Engineer: The surface this nanobody covers is a patch of helices and loops on a bacterial methylated-DNA-[protein]-cysteine S-methyltransferase, a DNA repair protein.

The target sequence is: MVTMAGSPSTPAHRIPEYADRVLAATERIPAGRVMTYGDIAAQLGEGGPRQVGRVMALWGGAVPWWRVIRADGRLLPGHEHRALAHYRAEGTPLRDAAAQGEPPRVDLRRARWEGPVTD

The starting binder is: QGQLVESGGGLVQPGGSLRLSCADAGDTFSLSVMAWYRQAPGKERELVARILLSGSTKYADFVKGRFTISRDNAKSTLYLQMNSLKPEDTAMYYCARARGIFDEGGGYYWGQGTRVTVSA

The predicted pose of the binder on its target:
Amino acid sequence: MVTMAGSPSTPAHRIPEYADRVLAATERIPAGRVMTYGDIAAQLGEGGPRQVGRVMALWGGAVPWWRVIRADGRLLPGHEHRALAHYRAEGTPLRDAAAQGEPPRVDLRRARWEGPVTD
Amino acid sequence: QGQLVESGGGLVQPGGSLRLSCADAGDTFSLSVMAWYRQAPGKERELVARILLSGSTKYADFVKGRFTISRDNAKSTLYLQMNSLKPEDTAMYYCARARGIFDEGGGYYWGQGTRVTVSA
């Protein structure tokens, strides 16, 4: 188990740079839009969703962490109220929970951001 | 988790300089994203400068090269060198250390702040 964020292909001395890249990619996500952990990894061309998740777990408080989510749209466990407040403030599309009393999910079909367009 | 203690604030004339310090009693200082924020009365807290894990820095546009963030891992201390101070820099200045997202839903751990007043 890797104790610091990074992919198996990332040398240990470059983990701070990888973490900085994950955090910077998260900051670029527009308000009202989201990316999955896998989307971030694909955007960077480095690491995978687990490595992105570890960076967020350790240092994600510095960035709009609620904009990086699971592919199923579930809100951050244990912090649904904080995440929901952000989504409502930013106009992030939500969809109803399947059962009454459960929190809504992010509607990825409407909210998913494809990343920056180079041209 | 450590406690963040800021110092170095005070009253200074326009054009003057101050060096803010933030002592971090925690044992993870060198593995932390650290920042300075400020808050003027009636305004929202705003980023002044941030230093990332690699040592890369980011500054708010209003800084315009006047401030420099740095850290000394041996002393577990974050610094903000503030030069060419203006009256609009008057605010409470807060040291901040980034949380992980599972730690109370993210955000920062905040110090108590140190006051900077810039007036003739």
């Amino acid at each position: 188990m890797v104790t610091m964020a990074g992919s198996p292909s990332t040398p240990a001395h470059r983990i701070p740079e990888y973490a900085d890249r994950v955090l910077a990619a998260t900051e670029r996500i527009p308000a009202g839009r989201v990316m999955t952990y896998g989307d971030i990894a694909a955007q960077l061309g480095e690491g995978g969703p687990r490595q992105v998740g570890r960076v967020m777990a350790l240092w994600g408080g510095a960035v709009p962490w609620w904009r990086v989510i699971r592919a199923d749209g579930r809100l951050l466990p244990g912090h649904e109220h904080r995440a929901l407040a952000h989504y409502r403030a930013e106009g992030t599309p939500l969809r109803d929970a399947a059962a009454q009393g459960e929190p809504p999910r992010v509607d990825l079909r409407r909210a998913r951001w494809e990343g920056p367009v180079t041209d | 988790q450590g406690q963040l203690v800021e110092s170095g604030g005070g009253l200074v004339q326009p054009g003057g300089s101050l060096r803010l310090s933030c002592a971090d009693a925690g044992d993870t200082f060198s593995l932390s994203v650290m920042a300075w924020y400020r808050q003027a009365p009636g305004k929202e807290r705003e980023l002044v400068a941030r230093i990332l894990l690699s040592g890369s820095t980011k500054y708010a546009d209003f800084v315009k090269g006047r401030f420099t963030i740095s850290r000394d891992n041996a002393k577990s201390t974050l610094y903000l060198q503030m030069n060419s101070l203006k009256p609009e820099d008057t605010a409470m200045y807060y040291c901040a250390r980034a949380r992980g997202i599972f730690d109370e839903g993210g955000g920062y751990y905040w110090g108590q702040g140190t006051r900077v007043t810039v007036s003739a």

How do they meet?

Analyst: Every structure and outcome here comes from a computer prediction, with nothing measured in a lab. Numbering runs sequentially along each chain, without an antibody scheme. Of the binder's three recognition loops, CDR2 lies against the target helix carrying Pro16, Asp20 and Glu27. CDR1 reaches target Trp59, while CDR3 covers the target from Met56 to Trp65 and extends toward Leu76 and Arg82. Each variant is compared with the working design, the best one so far.

Engineer: What does Arg99 to Tyr do in the binder's CDR3?

Analyst: Predicted binding is reduced. Arg99 makes a backbone-to-backbone hydrogen bond with target Gly61, and the tyrosine variant cannot be placed reliably. Tyrosine has the same backbone groups, so its bulky ring may be the difficulty.

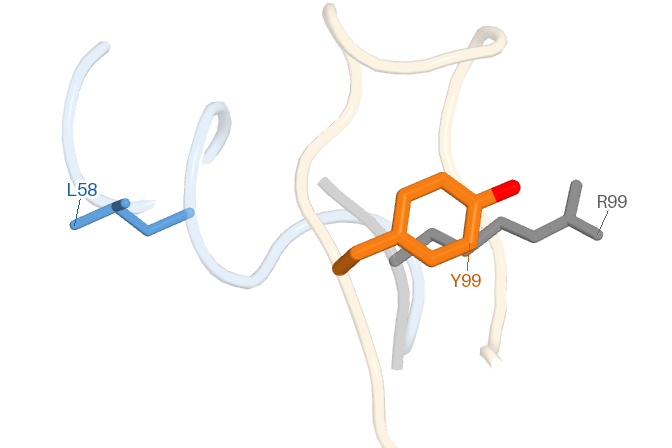
Binder Arg99 to Tyr near target Leu58, with the old side chain gray, the new one orange and the target blue. Dashes in these pictures mark polar contacts in a single prediction; some don't hold up in repeat predictions, and the text doesn't count them.

Engineer: And Arg50 to Tyr in CDR2, with Gly100 to Asn in CDR3?

Analyst: Computed binding goes down sharply. Arg50 forms a salt bridge with target Glu27 and a hydrogen bond to the backbone of target Ala62, while Gly100 skims target residues 56 to 61. No dependable arrangement emerges for the variant. Lost charge pairing or crowding could each contribute.

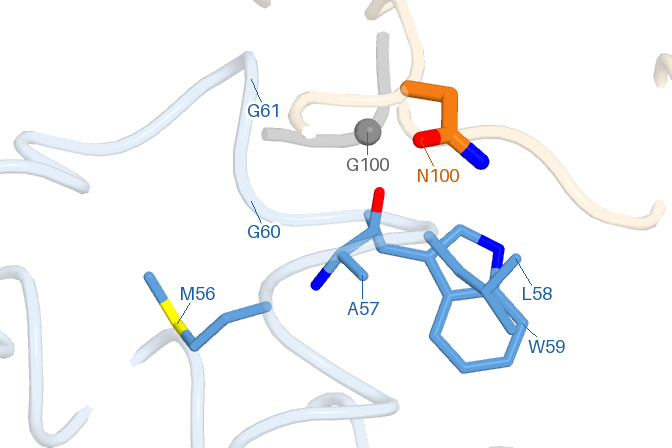
Binder Gly100 to Asn beside the target stretch from Met56 to Gly61.

Engineer: What about Leu53 to Trp in CDR2?

Analyst: Predicted affinity falls. Leucine rests against target Pro16 and Trp59, and its backbone hydrogen bonds to target Asp20. With tryptophan the binder's position becomes uncertain, perhaps because the double ring is too large for that nonpolar spot.

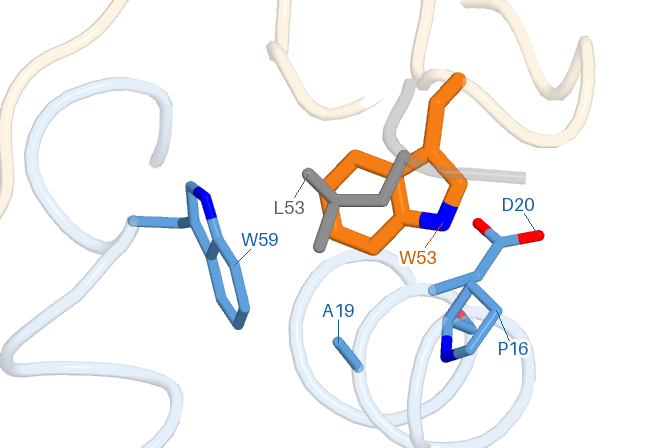
Binder Leu53 to Trp among target Pro16, Ala19, Asp20 and Trp59.

Engineer: How does Ser32 to Pro in CDR1 fare alongside Gly100 to Gln?

Analyst: That variant is far less likely to bind, by the model. Ser32 only grazes target Trp59, and Gly100 lightly touches the same stretch. The new contacts cannot be read with confidence. Proline restricts a backbone and glutamine needs more room than glycine, so either might distort its loop.

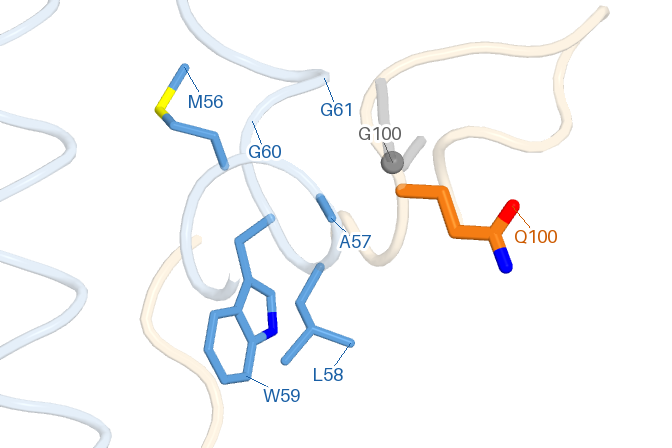
Binder Gly100 to Gln alongside target Met56 through Gly61.

Engineer: What happens with Leu53 to Ile?

Analyst: Predicted binding is essentially unchanged, so leucine stays. Isoleucine keeps the packing against target Pro16 and Trp59 and the backbone bond to target Asp20. A nonpolar side chain of the same size seems to serve equally well.

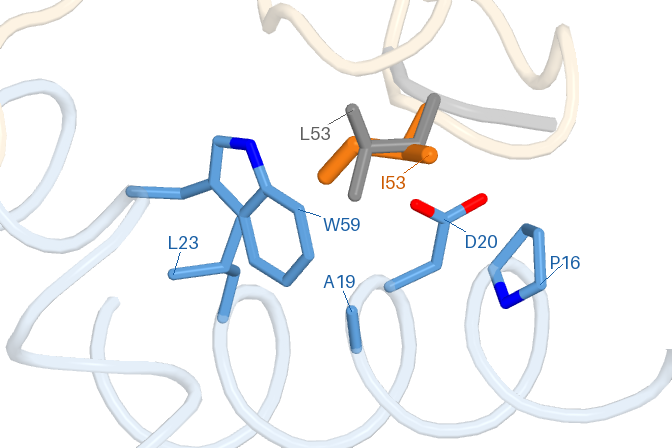
Binder Leu53 to Ile with target Pro16, Asp20, Leu23 and Trp59.

Engineer: And Ser32 to Ile together with Gly107 to Leu in CDR3?

Analyst: Computed binding goes down. Ser32 has only its faint contact with target Trp59, while Gly107 bonds backbone to backbone with target Gly61. The variant has no trustworthy placement. Leucine might disturb a turn that glycine permits, but the two mutations cannot be separated.

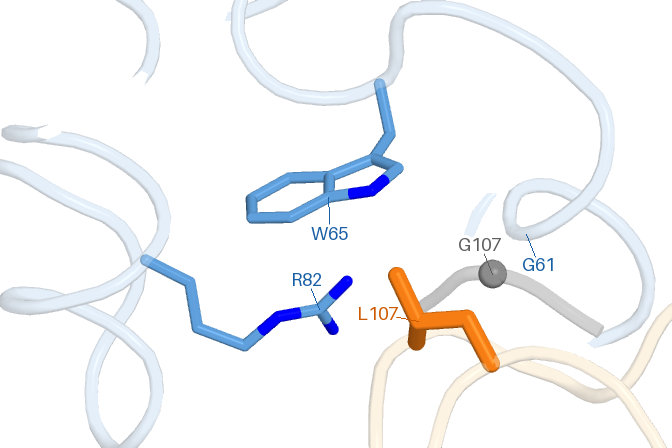
Binder Gly107 to Leu near target Gly61, Trp65 and Arg82.

Engineer: What does Arg50 to Ile do alone?

Analyst: It reduces predicted binding and leaves the docking uncertain. Isoleucine's side chain can supply neither arginine's salt bridge to target Glu27 nor its hydrogen bond to target Ala62, which suggests that a long, positive side chain is useful here.

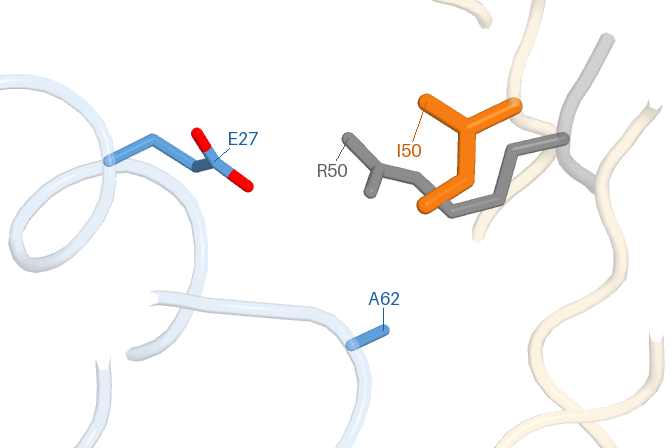
Binder Arg50 to Ile with target Glu27 and Ala62.

Engineer: How about Leu52 to Phe in CDR2, with Gly106 to Asp in CDR3?

Analyst: Predicted affinity rises, and both mutations enter the working design. Leu52 lies against target Asp20, and the larger phenylalanine also reaches target Leu23. Gly106 brushes target Gly61 and Trp65, whereas aspartate has no lasting contact.

Hydrogen bonds from the CDR3 backbone shift too. Binder Ile101 gains one to target Arg82 as binder Glu104 loses its own, and binder Gly105 loses those to target Trp65 and His79. Added nonpolar packing may help, but neither mutation can take the credit alone.

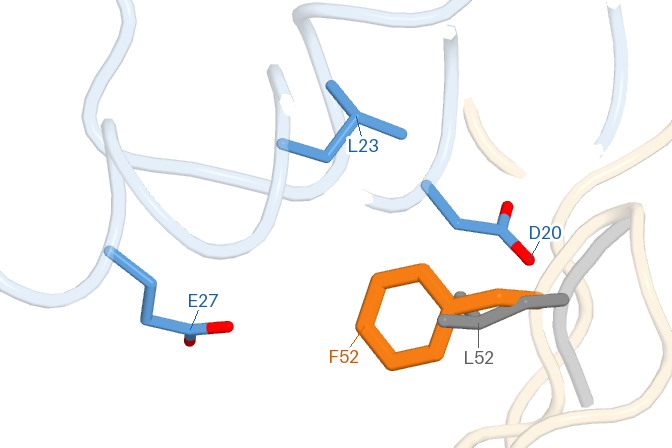
Binder Leu52 to Phe beside target Asp20, Leu23 and Glu27.

Engineer: What follows from Ser54 to Leu in CDR2?

Analyst: The variant is less likely to bind, by the model. Leucine retains serine's packing against target Pro16 and Glu17 and its backbone bond to target Asp20, but lacks the hydroxyl that also bonds to that aspartate. This loss apparently outweighs new packing between binder Leu53 and target Asp20.

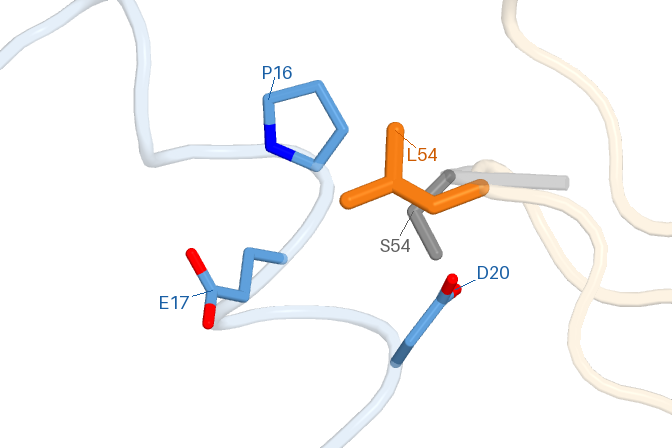
Binder Ser54 to Leu next to target Pro16, Glu17 and Asp20.

Engineer: And Thr28 to Ile in CDR1?

Analyst: Computed binding stays about level, and threonine is kept. Neither residue makes a persistent target contact, so the extra nonpolar surface probably has nothing to engage.

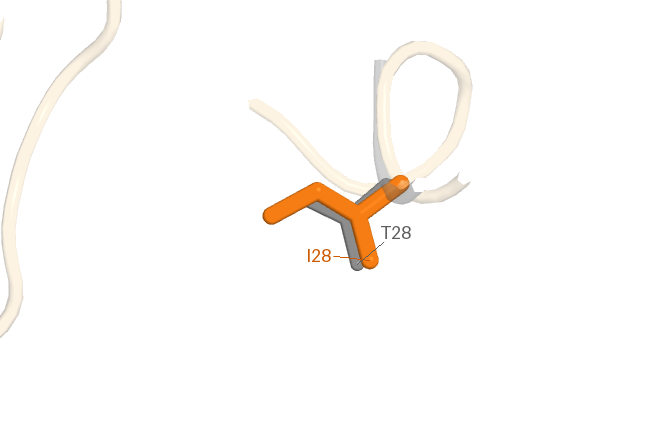
Binder Thr28 to Ile, with no target residue close enough to draw.

Engineer: What about Tyr108 to Leu in CDR3?

Analyst: Predicted affinity is about the same, so tyrosine remains. It packs against target Ala62, whereas leucine just brushes that residue and target Gly61. Binder Val33 also loses its packing there, suggesting that these contacts with Ala62 contribute little.

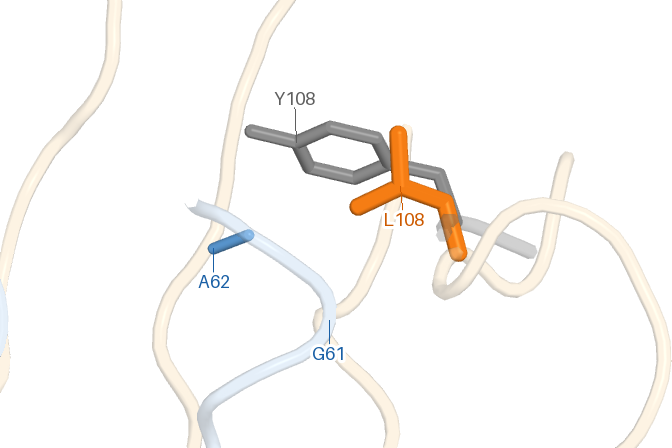
Binder Tyr108 to Leu by target Gly61 and Ala62.

Engineer: How does Ser54 to Phe do with Gly105 to Ala in CDR3?

Analyst: Predicted binding is greatly reduced. Ser54 hydrogen bonds to target Asp20, and Gly105 now only grazes target Arg82. The variant yields no reliable complex. Losing the hydroxyl fits the leucine result, though the ring's bulk or the alanine could add to the cost.

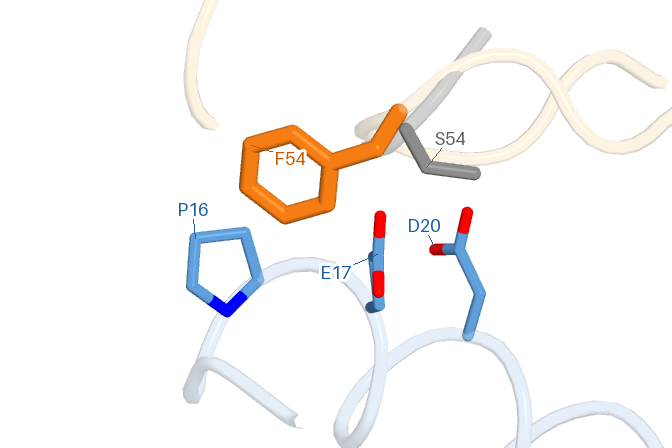
Binder Ser54 to Phe with target Pro16, Glu17 and Asp20.

Engineer: What does Ile101 to Tyr do in CDR3?

Analyst: Predicted affinity falls. Isoleucine nestles among target Met56, Ala57, Gly60, Trp65 and Leu76, with backbone hydrogen bonds to target Met56 and Arg82. Tyrosine keeps most of the packing but loses those bonds and the Gly60 contact. Its backbone bonds to target His79 instead, and binder Gly100 gains a backbone bond to target Leu58. The larger ring seems to seat the loop less favorably.

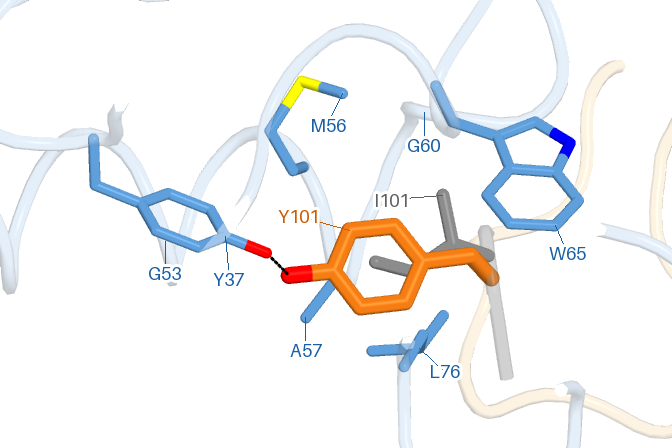
Binder Ile101 to Tyr among target Tyr37, Met56, Ala57, Gly60, Trp65 and Leu76.

Engineer: And Arg99 to Thr?

Analyst: Predicted binding is improved, and Thr99 joins the working design. The backbone bond to target Gly61 persists, while binder Val33 and Ala98 lose packing against target Ala62, and binder Lys58 loses packing against target Glu27. These contacts don't explain the gain. A compact, branched residue may support the loop's shape better than arginine or tyrosine.

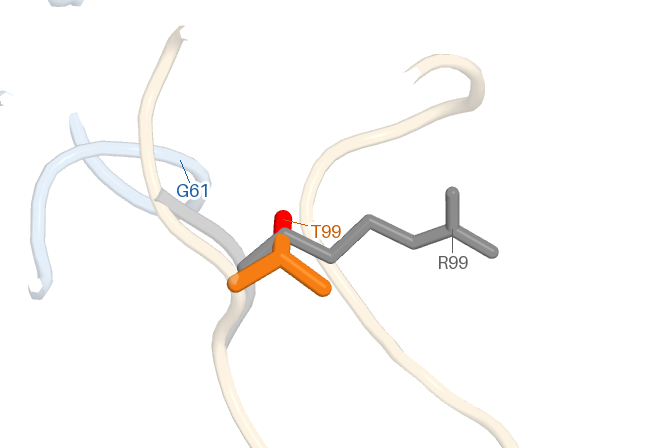
Binder Arg99 to Thr beside target Gly61.

Engineer: What happens with Leu53 to Pro?

Analyst: Computed binding goes down steeply, with no credible placement for the binder. Proline lacks the backbone amide hydrogen that leucine and isoleucine donate to target Asp20. Its ring may also bend CDR2 away from target Pro16 and Trp59.

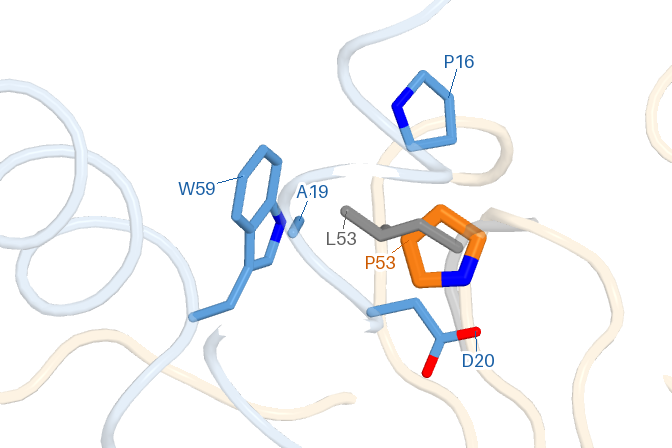
Binder Leu53 to Pro near target Pro16, Ala19, Asp20 and Trp59.

Engineer: How about Lys58 to Arg in CDR2?

Analyst: Predicted binding is effectively unchanged, and lysine stays. Its salt bridge with target Glu27 gives way to a glancing contact between arginine and target Ala24. That bridge therefore appears dispensable, possibly because binder Arg50 can pair with the same glutamate.

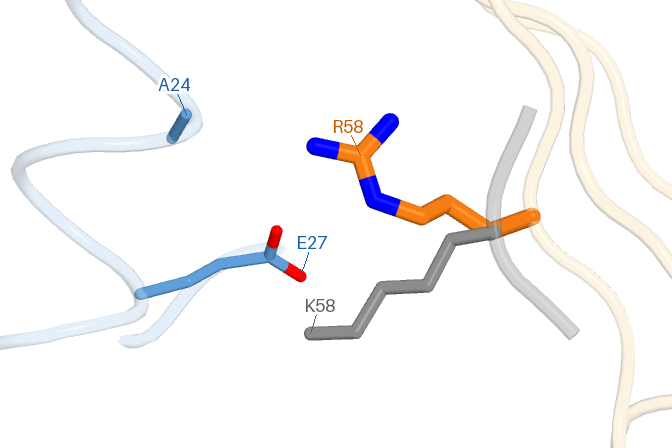
Binder Lys58 to Arg with target Ala24 and Glu27.

Engineer: What does Val33 to Pro do in CDR1?

Analyst: Computed binding goes up, so the working design takes Pro33. Valine by now only skims target Leu23 and Trp59, whereas proline packs against Trp59. Binder Thr99 also gains a bond to the backbone of target Gly60. Proline rings often sit well against aromatic faces, and the added rigidity may steady the neighboring loops.

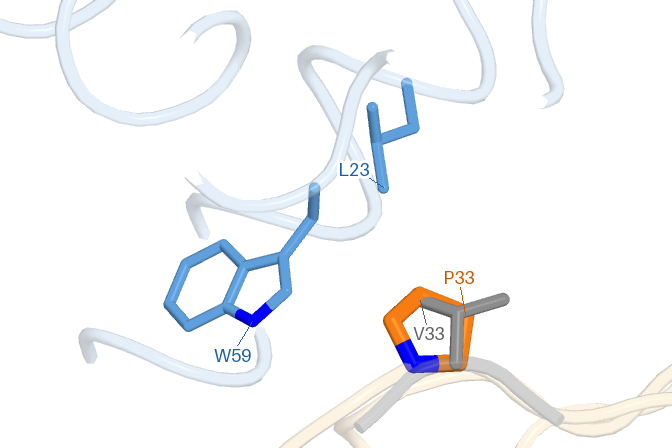
Binder Val33 to Pro beside target Leu23 and Trp59.

Engineer: And Ser32 to Asn combined with Ser54 to Leu?

Analyst: Predicted affinity falls a long way. Asparagine, like serine, only grazes target Trp59. Leu54 again gives up the side-chain bond to target Asp20, although it packs against target Pro16 and Glu17 and binder Leu53 gains packing on Asp20. Binder Thr99 loses its bond to target Gly60. The drop exceeds that for Leu54 alone, which could reflect Asn32 or the changed working design.

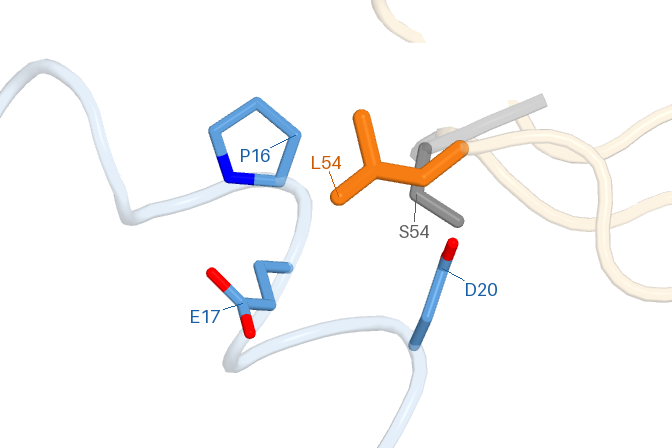
Binder Ser54 to Leu alongside target Pro16, Glu17 and Asp20.

Engineer: Which design comes out best overall?

Analyst: The one carrying Val33 to Pro, Leu52 to Phe, Arg99 to Thr and Gly106 to Asp. By the model, it is far more likely to bind than the start, though confidence in its interface is moderate.

Its sequence is: QGQLVESGGGLVQPGGSLRLSCADAGDTFSLSPMAWYRQAPGKERELVARIFLSGSTKYADFVKGRFTISRDNAKSTLYLQMNSLKPEDTAMYYCARATGIFDEGDGYYWGQGTRVTVSA

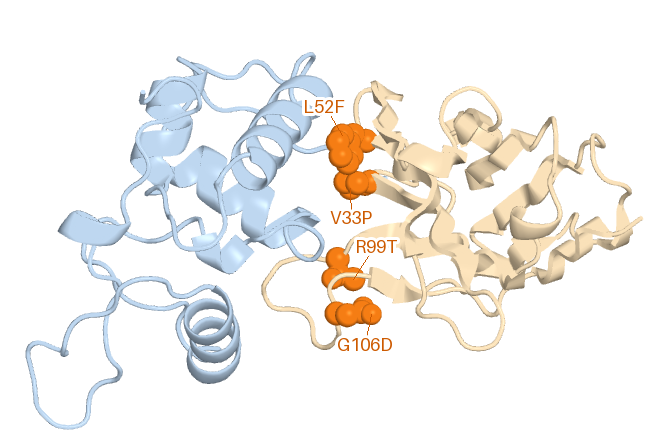
The whole final complex, with the target pale blue, the binder pale orange and the side chains that differ from the start as orange spheres.

Engineer: So what does this target want from a binder?

Analyst: Along the target's acidic helix, the predictions favor a positive binder Arg50 facing Glu27, and a small hydrogen bond donor, binder Ser54, facing Asp20. Binder position 53 suits leucine or isoleucine, which pack against target Pro16 and Trp59 while keeping a backbone donor. Binder Phe52 and Asp106 are supported only as a pair.

Across the neighboring patch, they favor binder Pro33 against target Trp59, a compact Thr99, and an aliphatic Ile101 among target Met56, Trp65 and Leu76, with binder Phe102 packing alongside. The backbone of binder residues 99 to 101 hydrogen bonds to the target's backbone, so loop shape probably matters.

They disfavor the aromatic replacements tried at binder positions 53, 99 and 101, proline at 53, and losing Arg50 or Ser54. Keeping binder Ser32 and the glycines at 100, 105 and 107 is prudent, though that evidence comes only from paired mutations. Binder positions 28, 58 and 108 tolerate the replacements tried, with no predicted gain.